Target: mitochondrial glycoprotein family protein, from rosids (possibly one domain of it): MQKSAFQGNILRLIRNEIDYELDHSPPLQPPSSFGPFTIDERPGEQWISLRRRFGEKEEIKIEATMFDKSVPTSKSTRTEPEYILHITFIVNISKVGSNEALEIMCSAWPNTIEISKLCLRKSDKSSPSAYGGPEFEELDDSLQDALYQFLEERGISDDFAVLLHQYMKNKGKCEYVRWMESVKSYVEQK
Starting binder, a nanobody numbered sequentially along its chain: QVQLQESGGGLVQAGGSLRLSCAASGSTFGLFSMGWYRQAPGKEREFVAAIVWDGITNYADSVKGRFTISRDNAKNTVYLQMNSLKPEDTAVYYCAVINLFDLDKRYWGQGTQVTVSS

Backbone model:
Amino acid sequence: MQKSAFQGNILRLIRNEIDYELDHSPPLQPPSSFGPFTIDERPGEQWISLRRRFGEKEEIKIEATMFDKSVPTSKSTRTEPEYILHITFIVNISKVGSNEALEIMCSAWPNTIEISKLCLRKSDKSSPSAYGGPEFEELDDSLQDALYQFLEERGISDDFAVLLHQYMKNKGKCEYVRWMESVKSYVEQK
Amino acid sequence: QVQLQESGGGLVQAGGSLRLSCAASGSTFGLFSMGWYRQAPGKEREFVAAIVWDGITNYADSVKGRFTISRDNAKNTVYLQMNSLKPEDTAVYYCAVINLFDLDKRYWGQGTQVTVSS
Repeated sequence: MQKSAFQGNILRLIRNEIDYELDHSPPLQPPSSFGPFTIDERPGEQWISLRRRFGEKEEIKIEATMFDKSVPTSKSTRTEPEYILHITFIVNISKVGSNEALEIMCSAWPNTIEISKLCLRKSDKSSPSAYGGPEFEELDDSLQDALYQFLEERGISDDFAVLLHQYMKNKGKCEYVRWMESVKSYVEQK
Repeated sequence: QVQLQESGGGLVQAGGSLRLSCAASGSTFGLFSMGWYRQAPGKEREFVAAIVWDGITNYADSVKGRFTISRDNAKNTVYLQMNSLKPEDTAVYYCAVINLFDLDKRYWGQGTQVTVSS
């Protein structure tokens, strides 16, 4: 096995794959903002951060991952089920001048959001035994509804889920092309 | 252009077992679902089993409990362990895959014959 022939074959395969992806389903330039949120996207990372202020005193940070699971929906015994993709996101709402933040763990389905957990966090990390609160489903229904309304007022609604799914679909393509270009550059180095 | 190569088909007696394999090569970016369909003579192609990249499995009712699907993501290969085979399992078995970024489009292999004799 000759090293240079092996490298040449790898580079050809990588170039062909990049060309295929760019020709058939090119990624779009990702936007710098997202509804009322500013996006902090980092190449090579599977998370994005979204930020906004709400009113005079709230700072909201959302961390969202790329697609992390699927749920089949069965409609026929003769075909594979259709799949609904899922995104995990975490909402952190802090008040200016406070060392406490409300942390809300959420799911983004294709056209809806779902709250799974709510905690109050302090910036002091030396308190590992703090009570984390009940499961969201155990809360009174009126309180659950009020918490969804609370998020909606801050721009975190079913429309947010739609935008997030569109964004992460494109980000997956961008990351794959970027990764391939990085591997290509590494192989080309002397 | 994803390319799919099935193997492992053949002739087996009722009650026996076979293990099918399908290796994906070429454009394997975003390989979401890998699975199997089958088509008996004179019948429509029907779903058998699929496994998603996150481990979720789906089976047709007619094969639940008898067939087990698994995948090796490092090799981009899906396997179908078929136990307690019946004559009605006789068909051409096709590998099928779905890309994450185009969930409406399925790619197909050439097929492998499975024949179960009584």

Every structure and every outcome here is computed, not measured, so read each statement about binding as a prediction.

What happens if, in the first step, two binder residues change together, Ser27His in the first binding loop (CDR1) and Val52Leu in the second (CDR2)?

Prediction: the modelled interaction gets much weaker, and the starting sequence remains the working design. Ser27 hydrogen-bonds to the target's Glu17, on a helix, while Val52 rests against the target's Tyr83, on a strand. Neither replacement can be placed with confidence, so their new contacts are unknown. Both new side chains are larger, which may be hard to fit, but the pair cannot be separated.

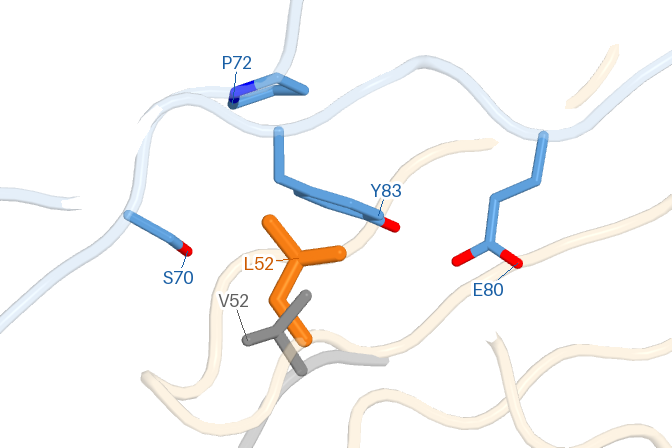
Val52Leu laid onto the earlier design's pose, with the old side chain in gray, the new one in orange and the target's Ser70, Pro72, Glu80 and Tyr83 in blue. Dashes in these pictures mark polar contacts in a single prediction; the description keeps to bonds found in a majority of the models.

Suppose Ser27His is paired instead with Ser33Ala, both in CDR1. Does the binder hold on better or worse?

Prediction: this pair is strongly damaging, and the working design is unchanged. It gives up two serines that each hydrogen-bond to an acidic target residue, Ser27 to Glu17 and Ser33 to Glu80. Alanine has no polar side-chain group, so the bond to Glu80 cannot be remade by residue 33, a likely part of the loss. The model gives no reliable position for either new residue, and His27's share stays open.

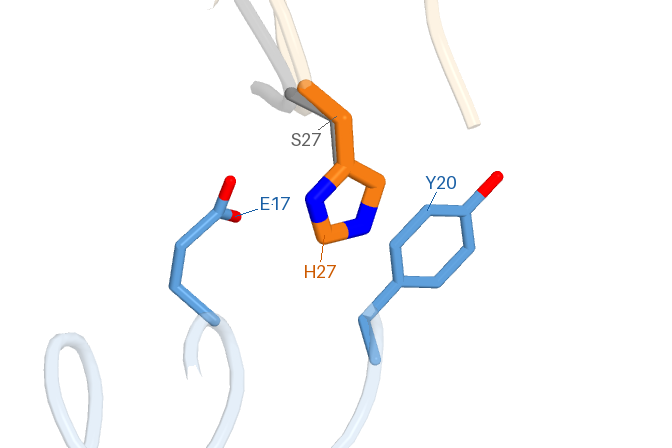
Ser27His beside the target's Glu17 and Tyr20.

What should we expect of Phe29Leu/Ser33His, again two substitutions in CDR1?

Prediction: the variant is far less likely to bind, by the model, so neither substitution is kept. In the working design Phe29 lies against the target's Tyr176, and Ser33 hydrogen-bonds to Glu80. Leucine is still greasy but lacks an aromatic ring, which probably makes it a poorer partner for a tyrosine. Histidine is much bulkier than serine. The new side chains have no trustworthy placement, so the blame cannot be divided.

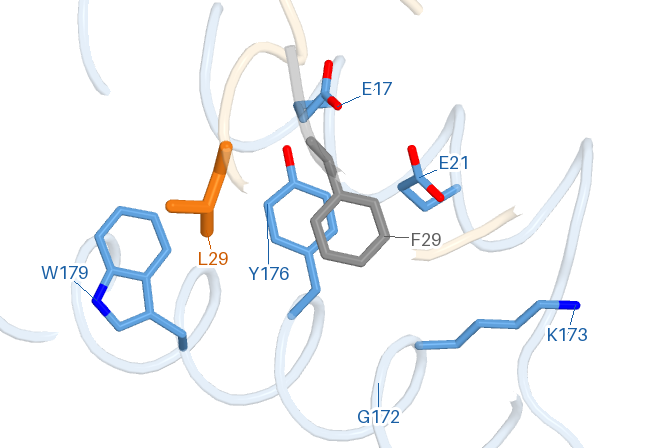
Phe29Leu near the target's Glu17, Glu21, Gly172, Lys173, Tyr176 and Trp179.

Now take Phe32Tyr in CDR1 with Asp54Ala in CDR2. One substitution adds a hydroxyl, and the other removes a charge. What is the net effect?

Prediction: the complex is strongly destabilized, and the working design stands. Phe32 nestles against the target's Ser70, Tyr83 and Leu85, and Asp54 hydrogen-bonds to both the side chain and the backbone of Ser70. Alanine cannot make those bonds, which plausibly contributes. Whether tyrosine's extra polar group also hurts is unclear, because the variant's contacts are not confidently modelled.

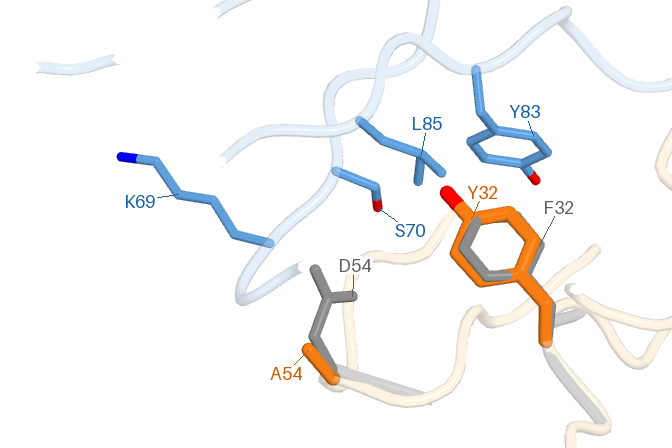
Phe32Tyr and Asp54Ala laid onto the earlier design's pose, around the target's Lys69, Ser70, Tyr83 and Leu85.

Would a larger, aromatic residue suit CDR2 if the third loop (CDR3) changed too? The step is Val52Phe/Ile98His.

Prediction: the change is very harmful, and both original residues stay. Val52 sits against the target's Tyr83; Ile98 comes near Glu80 without making a firm contact. Phenylalanine could in principle stack with a tyrosine, yet its bulk may be too much for this spot. That is only an inference, since neither new side chain is placed reliably and His98 changed at the same time.

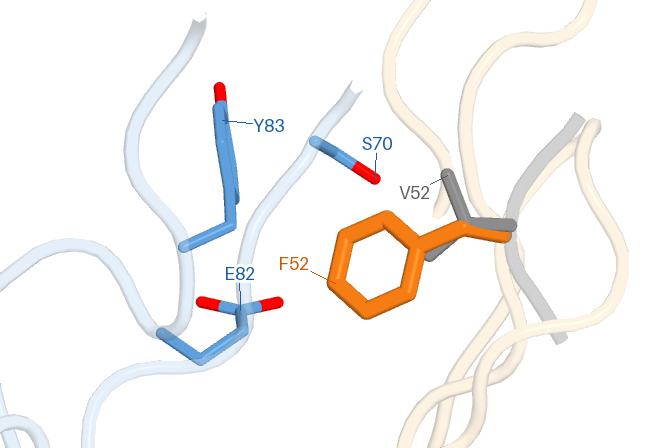
Val52Phe beside the target's Ser70, Glu82 and Tyr83.

What does Ser33Arg/Leu100Met do, placing a long, positively charged side chain in CDR1 and a flexible one in CDR3?

Prediction: the modelled interaction gets weaker, by a clear margin, and the working design keeps Ser33 and Leu100. Here the model does show the new contacts. Arg33 lies against the target's Pro81 and Tyr83 but loses serine's hydrogen bond to Glu80. Met100 stays on Phe67 and lets go of Leu85. Elsewhere, the binder's Trp53 gains contact with Ser70, while Ala50 loses Glu80. The missing polar link to Glu80 probably matters, although arginine's charge might have been expected to suit that residue.

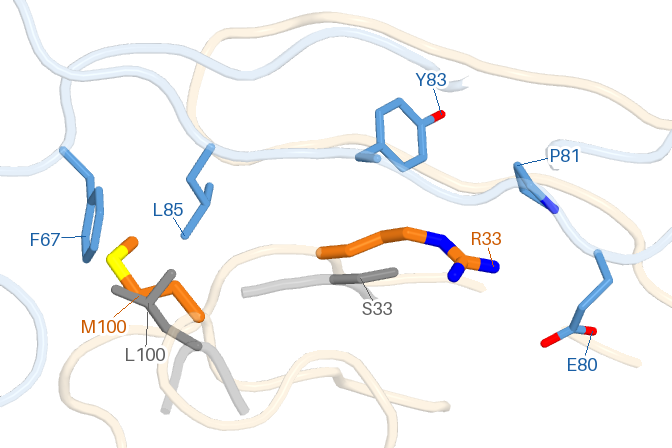
Ser33Arg and Leu100Met among the target's Phe67, Glu80, Pro81, Tyr83 and Leu85.

Can the hydrophobic side chains trade sizes? Consider Phe32Val in CDR1 with Leu100Phe in CDR3, one shrinking and the other growing.

Prediction: the swap is severely damaging, so the working design does not move. Phe32 covers the target's Ser70, Tyr83 and Leu85, while Leu100 packs between Phe67 and Leu85. Valine offers much less surface than phenylalanine, which likely leaves part of that patch uncovered. The model cannot settle either replacement into a dependable position, and it does not show whether Phe100 makes up any of the loss.

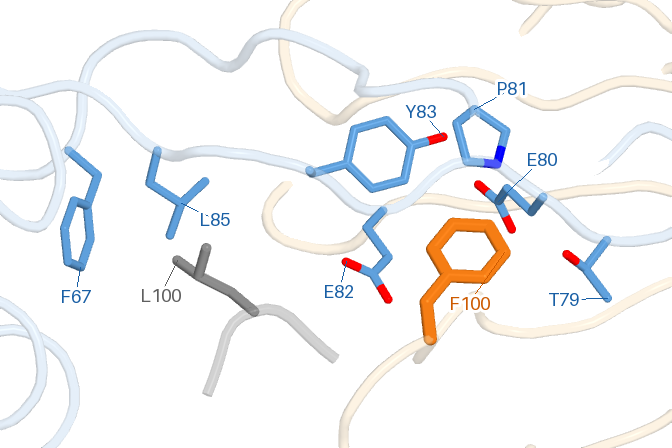
Leu100Phe laid onto the earlier design's pose, near the target's Phe67, Thr79, Glu80, Pro81, Glu82, Tyr83 and Leu85.

What if the same two positions become polar, as Phe32Asn/Leu100Ser?

Prediction: the variant is far less likely to bind, by the model, and is dropped. Both original residues meet Leu85, with Phe32 also touching Ser70 and Tyr83, and Leu100 also touching Phe67. Small polar side chains are a poor match for greasy target surface, so a loss of hydrophobic packing is the natural inference. The new contacts themselves remain uncertain, as does each substitution's share.

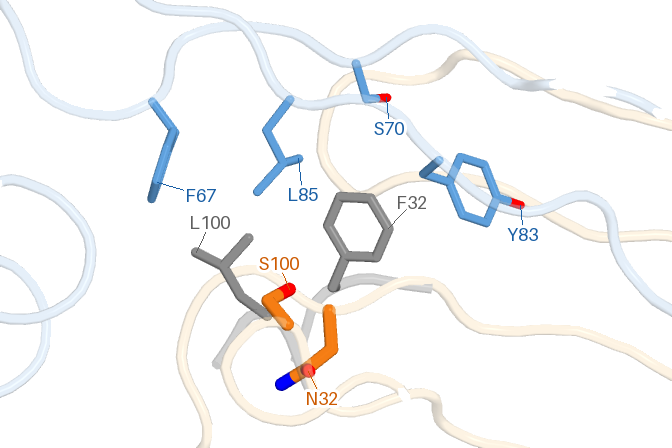
Phe32Asn and Leu100Ser laid onto the earlier design's pose, by the target's Phe67, Ser70, Tyr83 and Leu85.

Does CDR2 gain from more grease? The next step is Val52Leu/Asn58Leu, with both substitutions in that loop.

Prediction: this is heavily destabilizing to the complex, and Val52 and Asn58 are retained. Asn58 does two jobs, resting on the target's Pro81 and hydrogen-bonding to Tyr83, the same tyrosine that Val52 touches. Leucine cannot form a side-chain hydrogen bond, so that link has to go, a probable cost. No confident arrangement emerges for either leucine, so Leu52's contribution cannot be read.

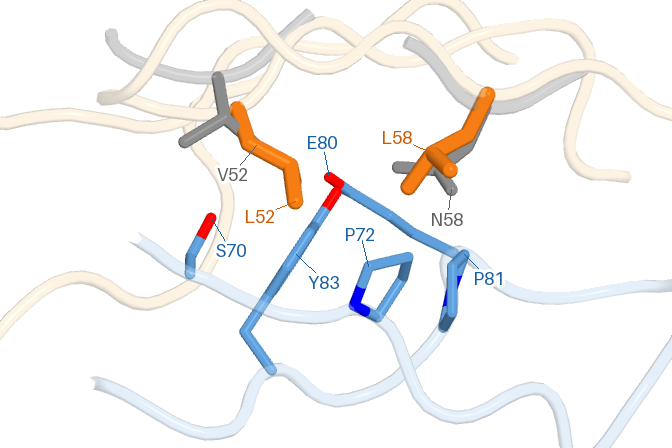
Asn58Leu and Val52Leu laid onto the earlier design's pose, with the target's Ser70, Pro72, Glu80, Pro81 and Tyr83.

How much rides on the neighbouring CDR2 residues Trp53 and Asp54? The step is Trp53Thr/Asp54Asn.

Prediction: the modelled interaction gets much weaker, and the pair is rejected. Trp53 lies across the target's Asp68 and Leu85, and Asp54 hydrogen-bonds to Ser70's side chain and backbone. Threonine is far smaller than tryptophan and has no aromatic ring, so lost coverage is a reasonable explanation. Asparagine stays polar but drops the negative charge. Its effect is hidden, since the model is unsure where either new residue sits.

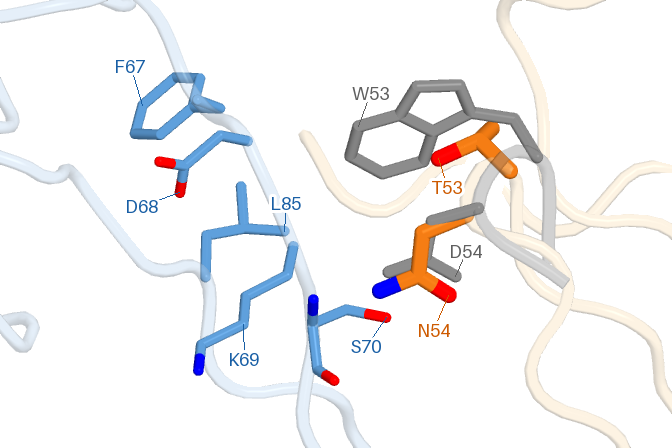
Trp53Thr and Asp54Asn laid onto the earlier design's pose, around the target's Phe67, Asp68, Lys69, Ser70 and Leu85.

Would gentler replacements be accepted in CDR1 and CDR2, as in Phe32Leu/Asp54Ser?

Prediction: they are strongly harmful together, and the working design still has Phe32 and Asp54. Leucine is hydrophobic but not aromatic, so it may cover Ser70, Tyr83 and Leu85 less fully than phenylalanine does. Serine is polar but shorter than aspartate and uncharged, and aspartate's hydrogen bonds to Ser70 are not confidently replaced. Which change costs more is left undecided.

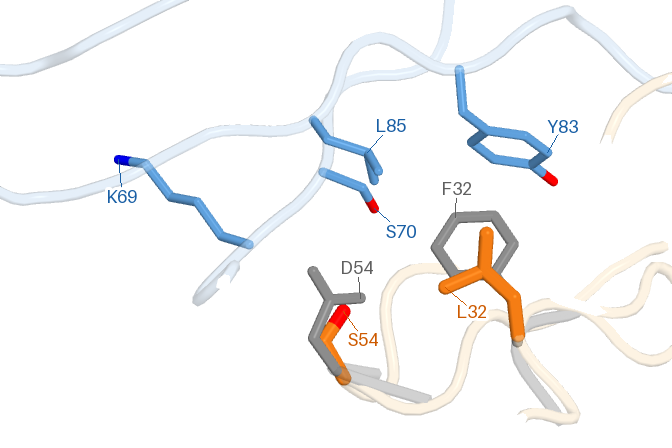
Phe32Leu and Asp54Ser laid onto the earlier design's pose, near the target's Lys69, Ser70, Tyr83 and Leu85.

What follows from Ser27Asn in CDR1 combined with Ile98Lys in CDR3?

Prediction: the pair is advantageous, so Asn27 and Lys98 both enter the working design. Ser27's hydrogen bond to Glu17 gives way to one from Asn27 to Glu21, and Asn27 also rests against Glu21 and Tyr176. Gln1's backbone now bonds to Glu21, Phe29 reaches Glu175, and Phe101 reaches Met66. Against this, Asp54 loses its hydrogen bonds to Ser70. Asparagine's larger polar side chain probably helps it engage the helices. Lys98 only comes near Glu80, so its role is unresolved.

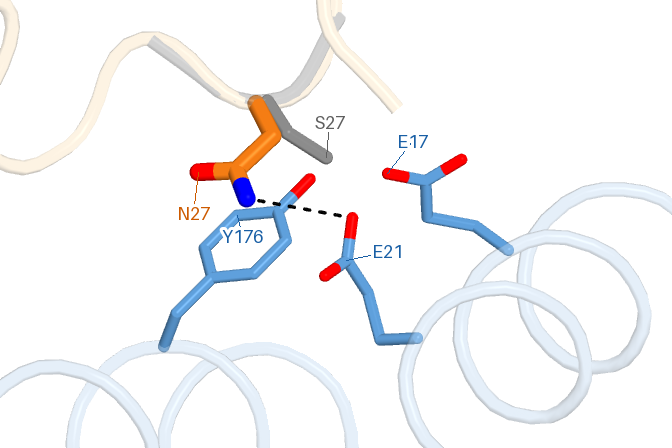
Ser27Asn, with the old binder laid onto the new pose, by the target's Glu17, Glu21 and Tyr176.

From this new working design, what does Asn27Ser/Ser33Gly do, trimming two polar side chains in CDR1?

Prediction: the modelled interaction gets far weaker, and Asn27 and Ser33 stay. Ser27 merely sits near Glu17 and Tyr20, and Gly33, with no side chain to offer, has no steady contact where Ser33 bonded to Glu80. Gln1's backbone bonds to Glu17 and Glu21 disappear, as does Phe29's contact with Glu175. Tyr37 gains a hydrogen bond to Glu80 and Asp54 recovers its bonds to Ser70, yet these gains do not offset the damage. Losing polar contacts with the acidic residues is the likelier reason.

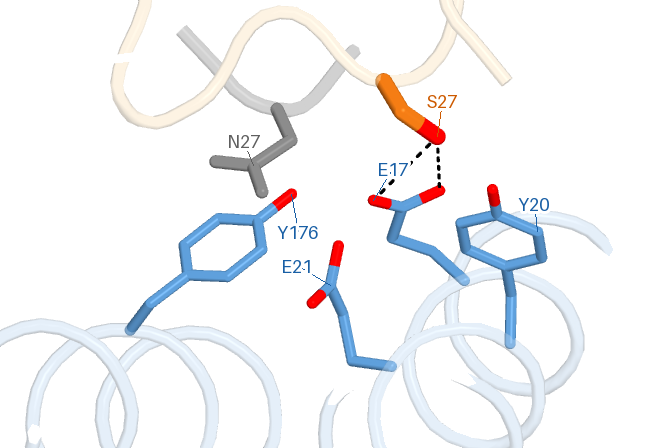
Asn27Ser beside the target's Glu17, Tyr20, Glu21 and Tyr176.

If asparagine works at position 27, could a big aromatic do so too? The step is Asn27Trp/Asp54Ser.

Prediction: the complex is strongly destabilized, and neither substitution is adopted. Asn27 has its hydrogen bond to Glu21 and its contact with Tyr176 to lose. Asp54 now only approaches Ser70, so it has less at stake than before. Tryptophan is bulky and mostly nonpolar, perhaps a poor match beside a glutamate. The model places neither new side chain securely, so this remains a guess.

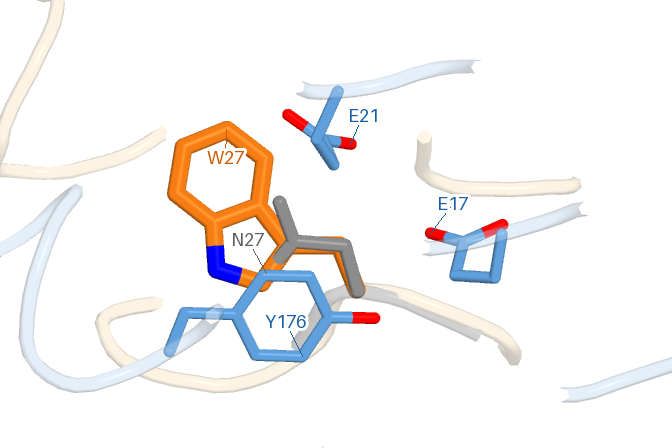
Asn27Trp near the target's Glu17, Glu21 and Tyr176.

What becomes of CDR3 under Leu100Ile/Arg106Pro, where one substitution keeps the greasy character and the other removes a positive charge?

Prediction: the variant is more likely to bind, by the model, and both substitutions join the working design. Ile100 keeps Leu100's contacts with Phe67 and Leu85. Arg106 had a salt bridge with Glu80, and Pro106 touches nothing steadily, but Lys98 now forms a salt bridge with that same glutamate. Opposite charges still meet there, which may explain why losing the arginine is affordable. Phe101 gives up Lys169, and the contacts do not show which substitution brings the gain.

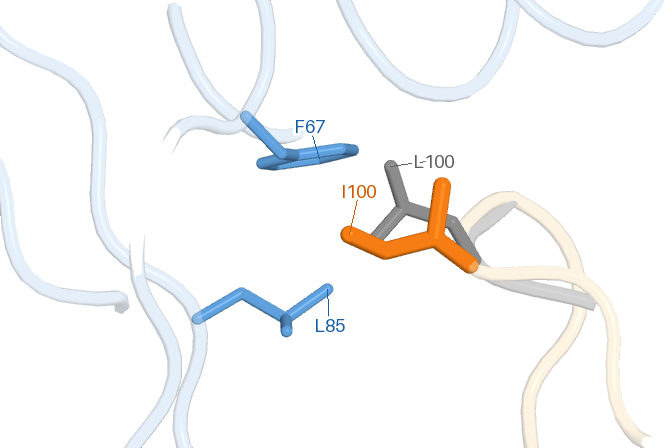
Leu100Ile against the target's Phe67 and Leu85.

And what if Asn58Arg in CDR2 comes with Leu103Ile in CDR3?

Prediction: the pair is severely damaging, and the working design keeps Asn58 and Leu103. Asn58 touches Pro81 and hydrogen-bonds to Tyr83, while Leu103 packs on Leu85. Arginine is much longer and charged, so it probably fits poorly where a compact polar residue sat. Isoleucine is close to leucine in size and greasiness, but its effect cannot be isolated, as neither residue is confidently placed.

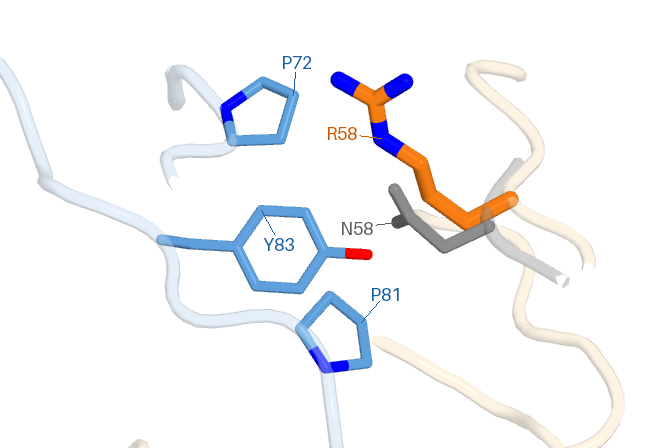
Asn58Arg among the target's Pro72, Pro81 and Tyr83.

The best design overall therefore carries Ser27Asn/Ile98Lys/Leu100Ile/Arg106Pro. It is predicted to bind far better than the start, with moderate confidence in its modelled interface: QVQLQESGGGLVQAGGSLRLSCAASGNTFGLFSMGWYRQAPGKEREFVAAIVWDGITNYADSVKGRFTISRDNAKNTVYLQMNSLKPEDTAVYYCAVKNIFDLDKPYWGQGTQVTVSS

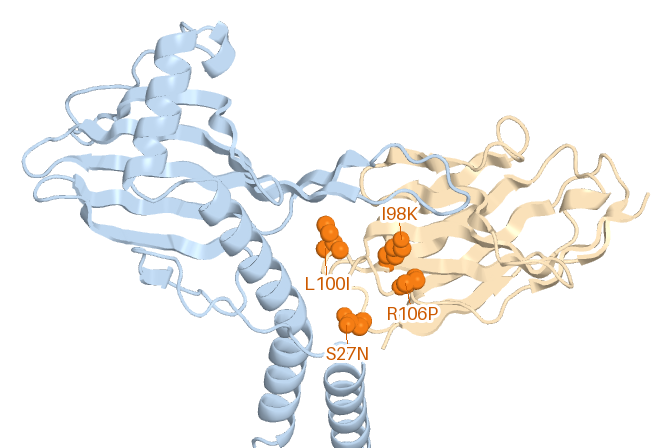
The whole final complex, with the target in pale blue, the binder in pale orange and the side chains that differ from the start as orange spheres.

So what does this target want from a binder? The predictions favor matching its two characters, acidic and greasy. Near Glu21, position 27 favors asparagine over serine, histidine or tryptophan. Near Glu80, keep Ser33, since alanine, histidine, arginine and glycine all appear in losing pairs, and supply one positive charge, which Lys98 can provide without Arg106.

On the greasy side, the predictions favor Phe32 over Tyr83 and Ser70, Trp53 on Asp68, and leucine or isoleucine at position 100 against Phe67 and Leu85. Phe29 and Leu103 are also best left alone, though each was tested only once. Val52 should stay small, and Asn58 should stay compact and polar beside Pro81 and Tyr83. Asp54 is less certain: its replacements all sit in losing pairs, yet the better designs manage without its hydrogen bonds to Ser70.

What to avoid, then, is shrinking or polarizing the greasy contacts, crowding Val52, and stripping polar groups that face the glutamates. Because every step changed two residues at once, these are leanings about single positions, not proofs.